# Reshaping a minibinder against dUTP diphosphatase

The target was dUTP diphosphatase, an enzyme that hydrolyzes dUTP and so helps keep uracil out of DNA.

Target sequence: MEKLNVFYKLEEGAVKPTQGYEDDFAYDLYAAEGRLVPPLTFRSVIVPTNLKTAFDPTKAGMKISLRSGAAVKTPLVISNSPGIVEGTYRGGIGILVRNSFIDNSLVDFVMTVEGKKLPLKDVPNEVLQNAKEFYEKETEMLGYASPSEELQKAIYSSVVPRGTVYIAEQDRIAQASFSPKLPVRFLGRSELPDSVRGENKFGSSGAAAELIAKIVPPEPIDEEARKATVENLKRAVEKSRKRSE

Starting minibinder, 70 residues: GKKEYIPLPWLAMVDKAALLIEDALKEKPRTDDEVWEIVREKFEEENIDPDKISKKILFKIVKIVRKHLQ

Folding the sequences together gives this model.
């Protein structure tokens, strides 16, 4: 099978995606900048990779998922898992994360991606500044009663909810994999063909299978009519493609 | 018995705490114990769980609010 060519460009702080072993399915993605990810936010936190890619959009799409180590050790989730990156997208790839933890007592420490406590005062200033700006926008958007902006900024650098995760520069919380693209046509119908599942839901397959066996005729369906229908559909699709050229 | 508190998201909790601490300090408490008691009283009056903030964390916020009020 021919390899997919993936062109890449590294902006400031980016790292080329890596594999553990040569034949690993997924490629680790690296945070270009640190972020705090508190629980119970309206928006996702965006962790930039500052990685840009280009690849043939007719052959594959890129999918972004959480690494198992992060899933075991932290409450992080990928908001749009799997994240889809098109081969034509030329912006920086961002990892969209949320924190699924729900205990929001106030503390003065964060958790690293390895599940270890780190005093909030030891988080780099640029990460704290990004977090303050994120929190201020959340407060404004949600219409919370708030103190002065100056007081908010001072408080937001001194406390966080319990369970806040610190993603450090060059941490690996996500991984990329590539899926082959299957081109599809959507063909409208007033009715869909019968099936053994029909509209049945959970736990009914046994009873439904027995019922279907009773109502499915013992004789073969008219294969000539079916073949003609399929052939007419093929012709209609081909005519539509030629007219759209 | 079971007390009923308003469940607040953490941003609303932090901002409300800052406002209630500011109000408490305007009563000019003389000691840290007085600050602690007044703030817990204000949380209870607002049906906000006073145990969501430890004494240590509260006094980090108090220090910030005092500096801001100067």
């Amino acid at each position: 099978m021919e390899k997919l060519n993936v062109f890449y460009k590294l902006e400031e702080g980016a790292v080329k995606p890596t594999q553990g072993y040569e034949d690993d399915f997924a490629y680790d993605l690296y945070a270009a900048e640190g972020r705090l990810v508190p629980p119970l936010t309206f928006r996702s936190v965006i962790v930039p990779t500052n990685l840009k890619t280009a690849f043939d959009p007719t052959k594959a799409g890129m999918k972004i998922s959480l690494r198992s180590g992060a899933a075991v050790k932290t409450p992080l989730v990928i908001s749009n898992s799997p994240g889809i990156v098109e081969g034509t997208y030329r912006g920086g790839i961002g990892i969209l994360v949320r924190n699924s933890f729900i205990d929001n007592s106030l503390v003065d420490f964060v958790m690293t991606v390895e599940g270890k406590k780190l005093p909030l005062k030891d988080v780099p200033n640029e990460v704290l500044q990004n977090a303050k700006e994120f929190y201020e926008k959340e407060t404004e958007m949600l219409g919370y009663a708030s103190p002065s902006e100056e007081l908010q900024k001072a408080i937001y650098s001194s406390v966080v909810p319990r369970g806040t995760v610190y993603i450090a520069e060059q941490d690996r919380i996500a991984q990329a994999s590539f899926s082959p693209k299957l081109p599809v046509r959507f063909l409208g119908r007033s009715e869909l063909p019968d099936s053994v599942r029909g509209e049945n839901k959970f736990g009914s397959s046994g009873a439904a299978a027995e019922l279907i066996a009773k109502i499915v005729p013992p004789e073969p369906i008219d294969e000539e009519a079916r073949k003609a229908t399929v052939e007419n559909l093929k012709r209609a699709v081909e005519k539509s493609r030629k007219r759209s050229e | 018995g079971k007390k009923e508190y308003i469940p607040l998201p953490w941003l609303a909790m932090v901002d409300k705490a800052a406002l209630l601490i500011e109000d408490a300090l305007k009563e000019k408490p003389r000691t840290d114990d007085e600050v602690w008691e007044i703030v817990r009283e204000k949380f209870e009056e607002e049906n906000i769980d006073p145990d969501k903030i430890s004494k240590k964390i509260l006094f980090k916020i108090v220090k910030i609010v005092r500096k801001h009020l100067q």

The site on the target included loops at Pro38 to Thr41 and Ile102 to Asp108, along with a stretch of helices and loops from Tyr135 to Pro161. The binder met it with its N-terminal loop, its first and third helices, and the loop preceding the third helix. All structures and binding outcomes here came from computation rather than experiment.

## Trial 1: Ala12Phe and Val14Met

Both substitutions fell in the binder's first helix, where Ala12 rested on target Tyr144 and Val14 on target Leu106 and Tyr156. Our model estimated that the pair left binding about the same, and it was not kept.

Phe12 still touched only target Tyr144, while Met14 traded target Leu106 for Val159 and Pro161. The added bulk apparently rearranged the packing without net benefit.

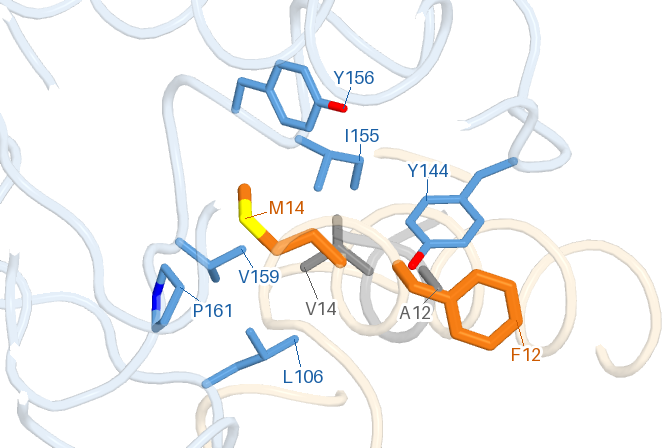
Ala12Phe and Val14Met near target Leu106, Tyr144 and Tyr156, with old side chains in gray, new ones in orange and target residues in blue. In every panel, a dashed line is a polar contact in that particular model; a bond that most other predictions lack is treated as absent in the text.

## Trial 2: Trp10Tyr and Ala12Leu

The binder's loop residue Trp10 lay against target Pro38, Leu40, Asn104, Tyr135 and Pro161 and hydrogen-bonded to the Pro39 backbone. Binder Ala12 touched target Tyr144. Following Trp10Tyr and Ala12Leu, the binder was predicted to bind about as strongly as before, and neither was retained.

Tyr10 kept target Tyr135 and Pro161, added Leu106 and Val160, and hydrogen-bonded to the Val159 backbone, which may have offset the lost contacts. Leu12 stayed on target Tyr144.

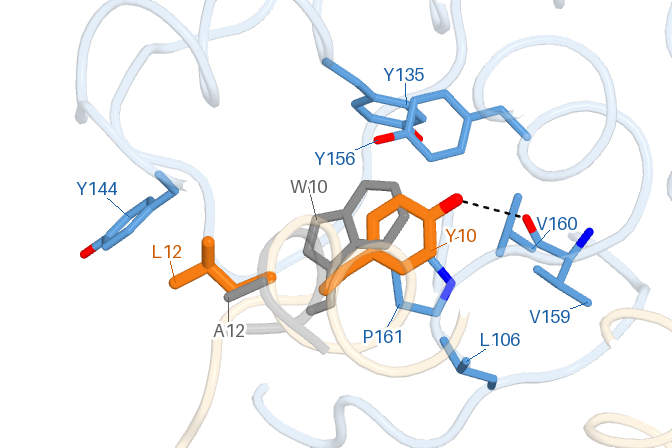
Trp10Tyr and Ala12Leu with target Tyr135, Tyr144, Val159 and Pro161.

## Trial 3: His68Leu

His68, in the binder's third helix, hydrogen-bonded to target Ser148 and leaned on Glu150 and Leu151. With His68Leu, the binder was modeled as likely on par with the best design so far, so histidine stayed.

Leucine preserved the packing but lost the hydrogen bond, suggesting that this bond was dispensable.

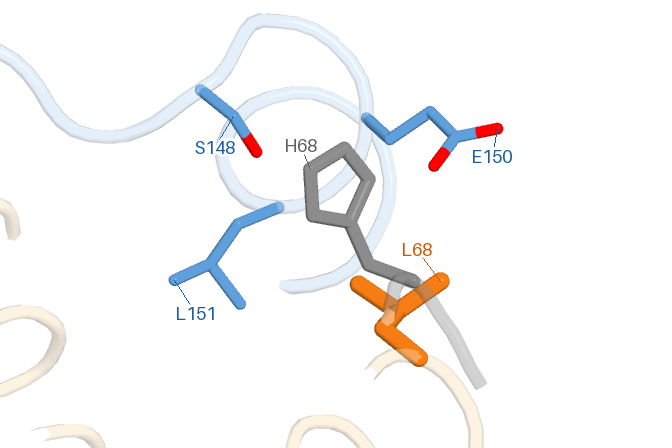
His68Leu beside target Ser148, Glu150 and Leu151.

## Trial 4: His68Phe

Phenylalanine next replaced the same histidine, beside target Ser148, Glu150 and Leu151. Binding was computed for the His68Phe variant, and the result was approximate parity with the best design so far, which stood.

The ring reached target Ala154 but gave up the bond to Ser148, seemingly an even exchange.

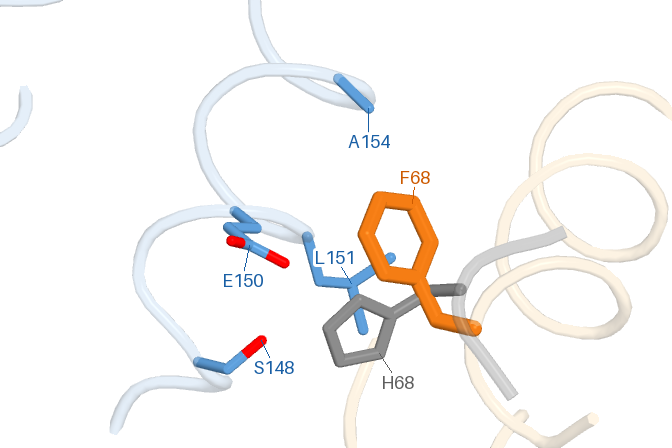
His68Phe with target Ser148, Glu150, Leu151 and Ala154.

## Trial 5: Leu11Gln

The binder's loop residue Leu11 nestled among target Tyr135, Glu138, Tyr144 and Tyr156. The binder with Leu11Gln was expected to bind about as avidly as the best design so far, and was set aside.

Glutamine only grazed this surface, so leucine's packing was probably not essential.

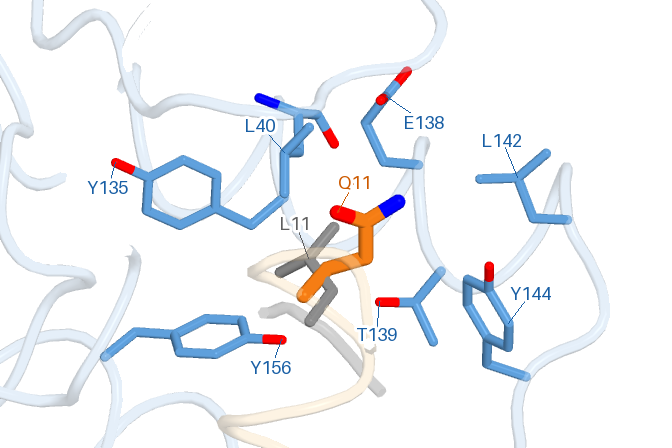
Leu11Gln among target Tyr135, Glu138, Tyr144 and Tyr156.

## Trial 6: Pro7Leu and Leu11Pro

In the same binder loop, Pro7 had no consistent target contact, while Leu11 sat against target Glu138 and the surrounding tyrosines. When Pro7Leu and Leu11Pro were modeled, the complex was stabilized, and both were carried forward.

Leu7 reached target Leu40 and Asn104, whereas Pro11 kept only target Tyr135. Binder Trp10 gained target Tyr156 and Val160, and binder Asp15 gained a hydrogen bond to target Ser146. Proline restricts the backbone, so relocating it may have shaped the loop favorably, but neither substitution was tested alone.

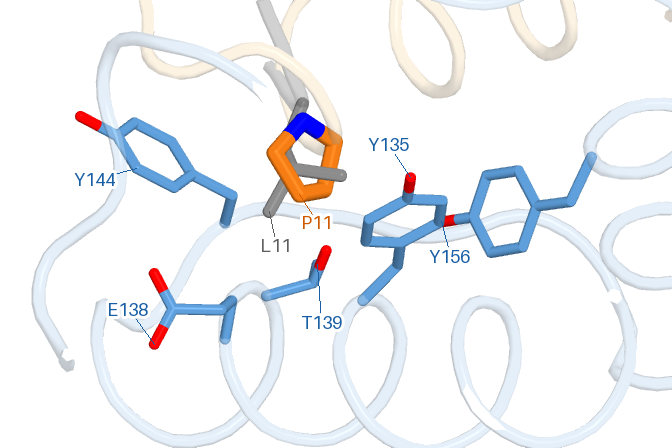
Leu11Pro near target Tyr135, Glu138, Tyr144 and Tyr156.

## Trial 7: His68Tyr

In the updated binder, His68 lay against target Glu150 and Leu151. Our model estimated that His68Tyr did not appreciably change binding, and it was dropped.

Tyrosine kept that packing and hydrogen-bonded to target Ser148, again suggesting that this bond counted for little.

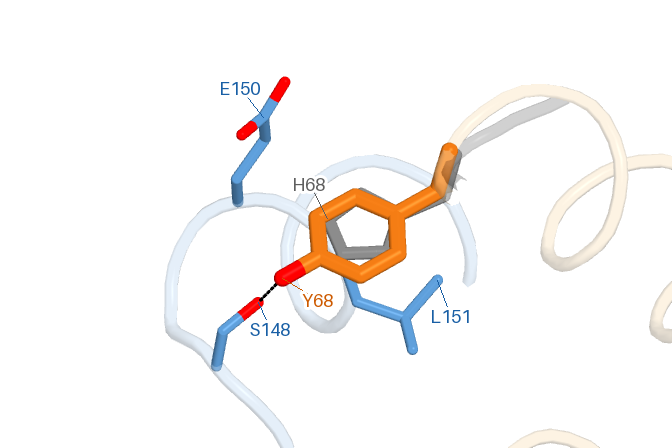
His68Tyr alongside target Ser148, Glu150 and Leu151.

## Trial 8: Leu7Gln

The binder's recently introduced Leu7 touched target Leu40 and Asn104. Following Leu7Gln, predicted binding was about as strong as before, so leucine remained.

Gln7 kept only target Leu40, while binder Trp10 gained a backbone hydrogen bond to that residue. The earlier gain therefore did not seem to require leucine specifically.

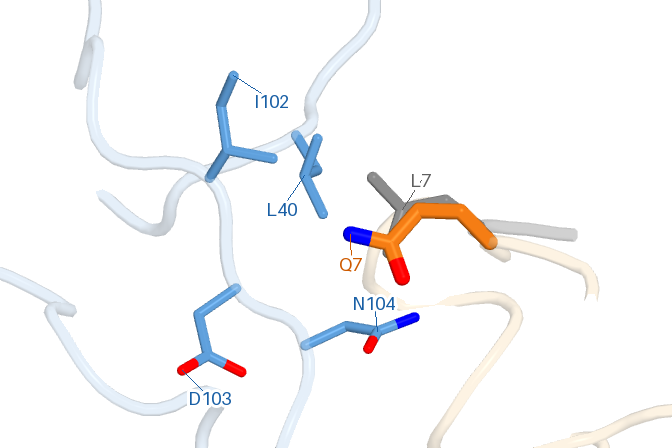
Leu7Gln with target Leu40, Ile102, Asp103 and Asn104.

## Trial 9: Val14Tyr

Binder Val14 faced target Leu106 and Tyr156. Val14Tyr was predicted to give a likely poorer binder than the best design so far, and was discarded.

Tyrosine kept both contacts and added target Ile155 and Val159. More contact did not mean a better fit: perhaps the rigid ring crowded this hydrophobic patch.

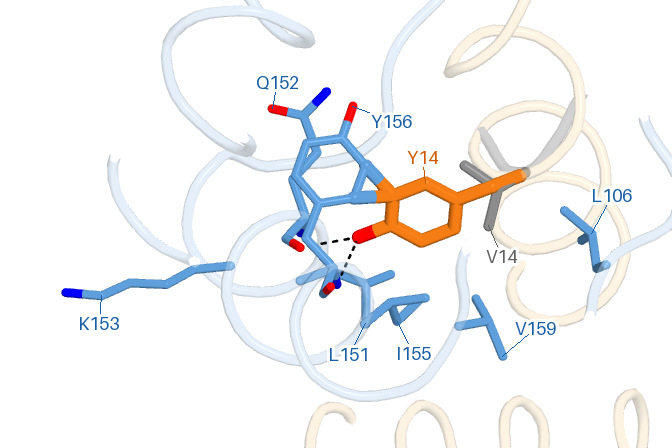
Val14Tyr amid target Leu106, Ile155, Tyr156 and Val159.

## Trial 10: Met13Gln

Met13, in the binder's first helix, touched target Leu106. Binding was examined for the Met13Gln variant, and the computed result was a gain over the best design so far. The substitution was adopted.

Gln13 instead lay against target Asn104, hydrogen-bonding to both its side chain and its backbone. An amide can donate and accept hydrogen bonds, which plausibly suited this polar loop better than methionine did.

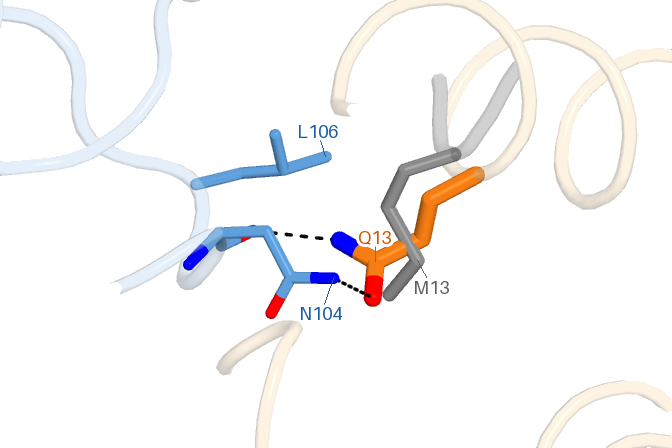
Met13Gln beside target Asn104 and Leu106.

## Trial 11: Leu8Lys

The binder's loop residue Leu8 made a backbone hydrogen bond to target Asn104. The binder with Leu8Lys was expected to bind far less avidly than the best design so far, so leucine stayed.

That bond survived, but binder Trp10 and Val14 lost target Leu106, and binder Asp15 lost its bond to target Ser146. The contacts at position 8 did not explain the drop. Leucine may have supported the loop's shape in a way that charged lysine could not.

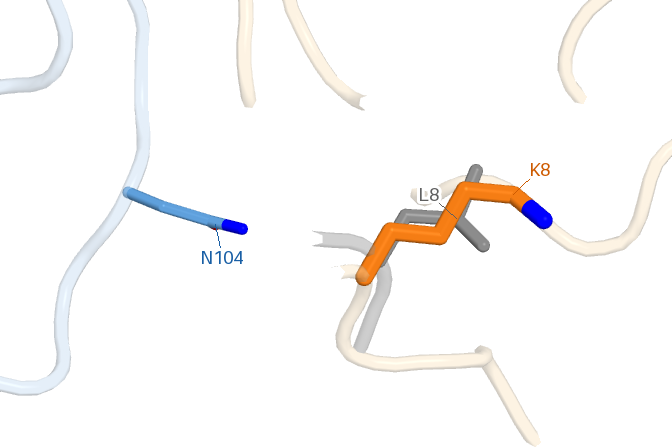
Leu8Lys next to target Asn104.

## Trial 12: Val14Ile

This substitution added one carbon to binder Val14, still against target Leu106 and Tyr156. When Val14Ile was modeled, the complex was destabilized, and the change was not kept.

Like tyrosine, isoleucine additionally reached target Ile155 and Val159. Extra branched bulk may likewise have kept the helix from seating comfortably.

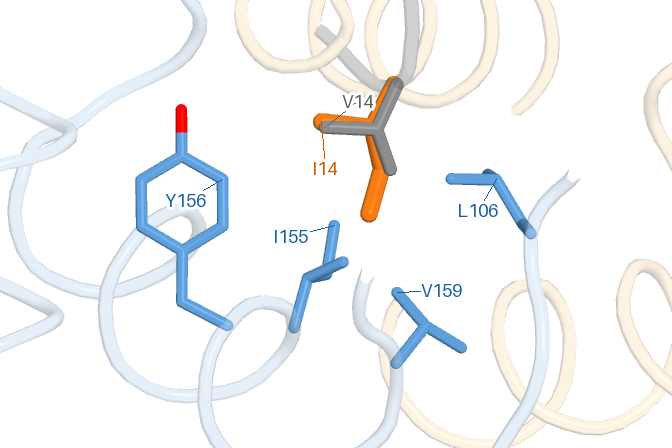
Val14Ile with target Leu106, Ile155, Tyr156 and Val159.

## Trial 13: Val14Ala

This substitution shortened the same binder valine, opposite target Leu106 and Tyr156. Our model estimated that Val14Ala boosted binding, and it joined the best design so far.

Alanine only brushed the patch, but binder Pro11 gained target Glu138 and Tyr156, and binder Trp10 formed a backbone hydrogen bond with target Leu40. The gain came despite binder Gln13 losing its hydrogen bonds to target Asn104. A smaller side chain probably let the neighboring loop settle. Methionine, tolerated earlier alongside Ala12Phe, may have been flexible enough to avoid crowding.

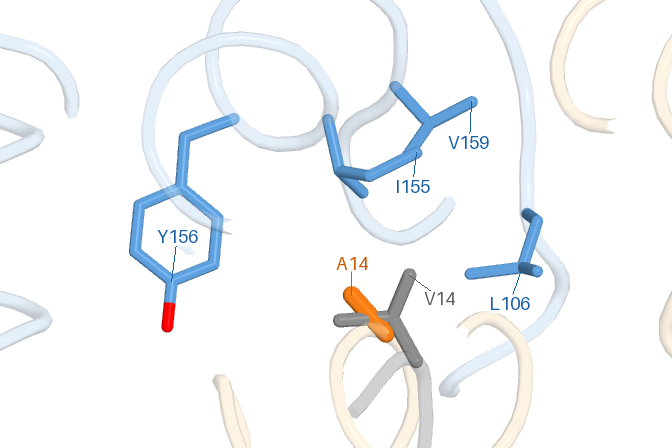
Val14Ala opposite target Leu106, Ile155, Tyr156 and Val159.

## Trial 14: Leu19Asn

Leu19, in the binder's first helix, covered target Ala145, Ser146 and Pro147. Following Leu19Asn, the binder was predicted to bind much more weakly, and leucine was retained.

Asparagine left that loop and merely skimmed target Leu151, while binder Asp15 lost its hydrogen bond to target Gln152. A small polar group was probably a poor substitute for nonpolar cover over alanine and proline.

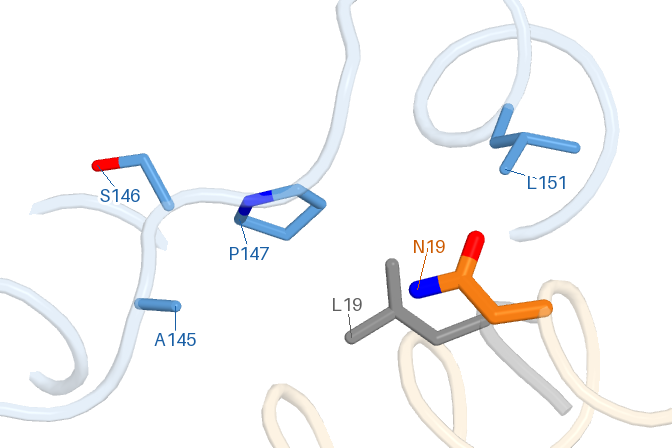
Leu19Asn near target Ala145, Ser146, Pro147 and Leu151.

## Trial 15: Asp15Asn and His68Leu

Asp15, in the binder's first helix, hydrogen-bonded to target Thr139, Gln152 and Tyr156. Binder His68 bonded to target Ser148 and touched Glu150 and Leu151. Together, Asp15Asn and His68Leu were predicted to make a likely poorer binder than the best design so far, and neither was kept.

Asn15 lost the bond to target Gln152, and Leu68 the bond to target Ser148. Because His68Leu alone had been neutral, suspicion fell on replacing aspartate, a strong hydrogen-bond acceptor. That earlier trial used a different background, however, so the attribution remained tentative.

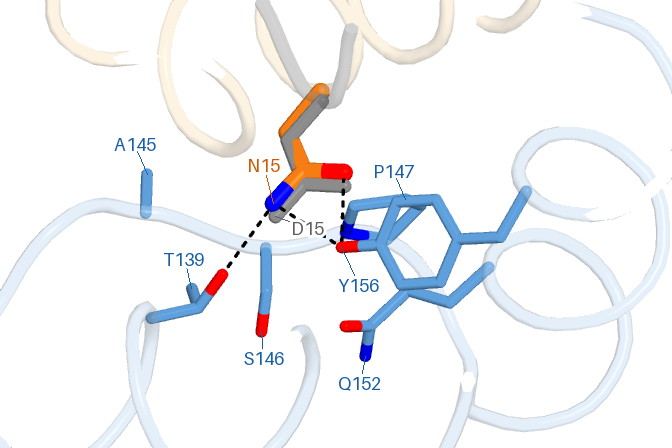
Asp15Asn among target Thr139, Pro147, Gln152 and Tyr156.

## The resulting design

The best design overall came from trial 13 and carried Pro7Leu, Leu11Pro, Met13Gln and Val14Ala. It was predicted to bind far better than the start, with a confidently modeled interface.

Final sequence: GKKEYILLPWPAQADKAALLIEDALKEKPRTDDEVWEIVREKFEEENIDPDKISKKILFKIVKIVRKHLQ

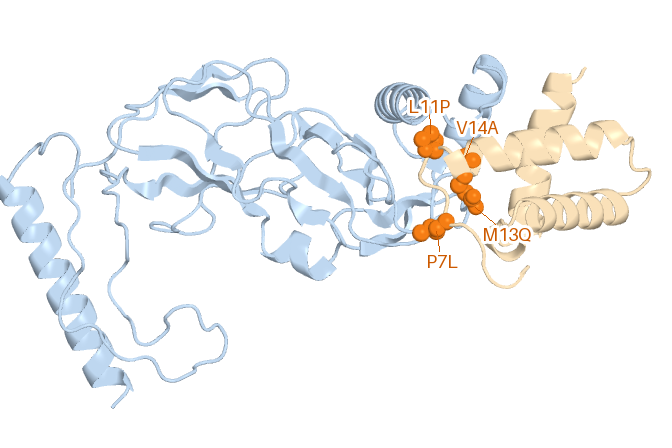
The whole final complex, with the target in pale blue, the binder in pale orange and side chains that differ from the start as orange spheres.

## What this target wants from a binder

In the binder's first helix, the predictions favored nonpolar Leu19 over target Ala145 to Pro147 and, less certainly, the carboxylate of Asp15 among target Thr139, Gln152 and Tyr156. They also favored polar Gln13 beside target Asn104, and a small residue at binder position 14.

In the binder's N-terminal loop, they favored keeping Leu8 and introducing Leu7 and Pro11 together. Aromatic Trp10 made broad contact, although tyrosine was tolerated in a paired substitution. Binder position 68 accepted every replacement tried. Binder Lys52, Lys56 and Lys60 formed salt bridges to target Asp103 or Asp108, and binder Ile57, Ile61, Ile64 and Val65 supplied hydrophobic packing, but none of these was varied.

The predictions argued against lysine at binder position 8, asparagine at 19, and aromatic or larger branched side chains at 14, where leaving room was favored over adding contacts.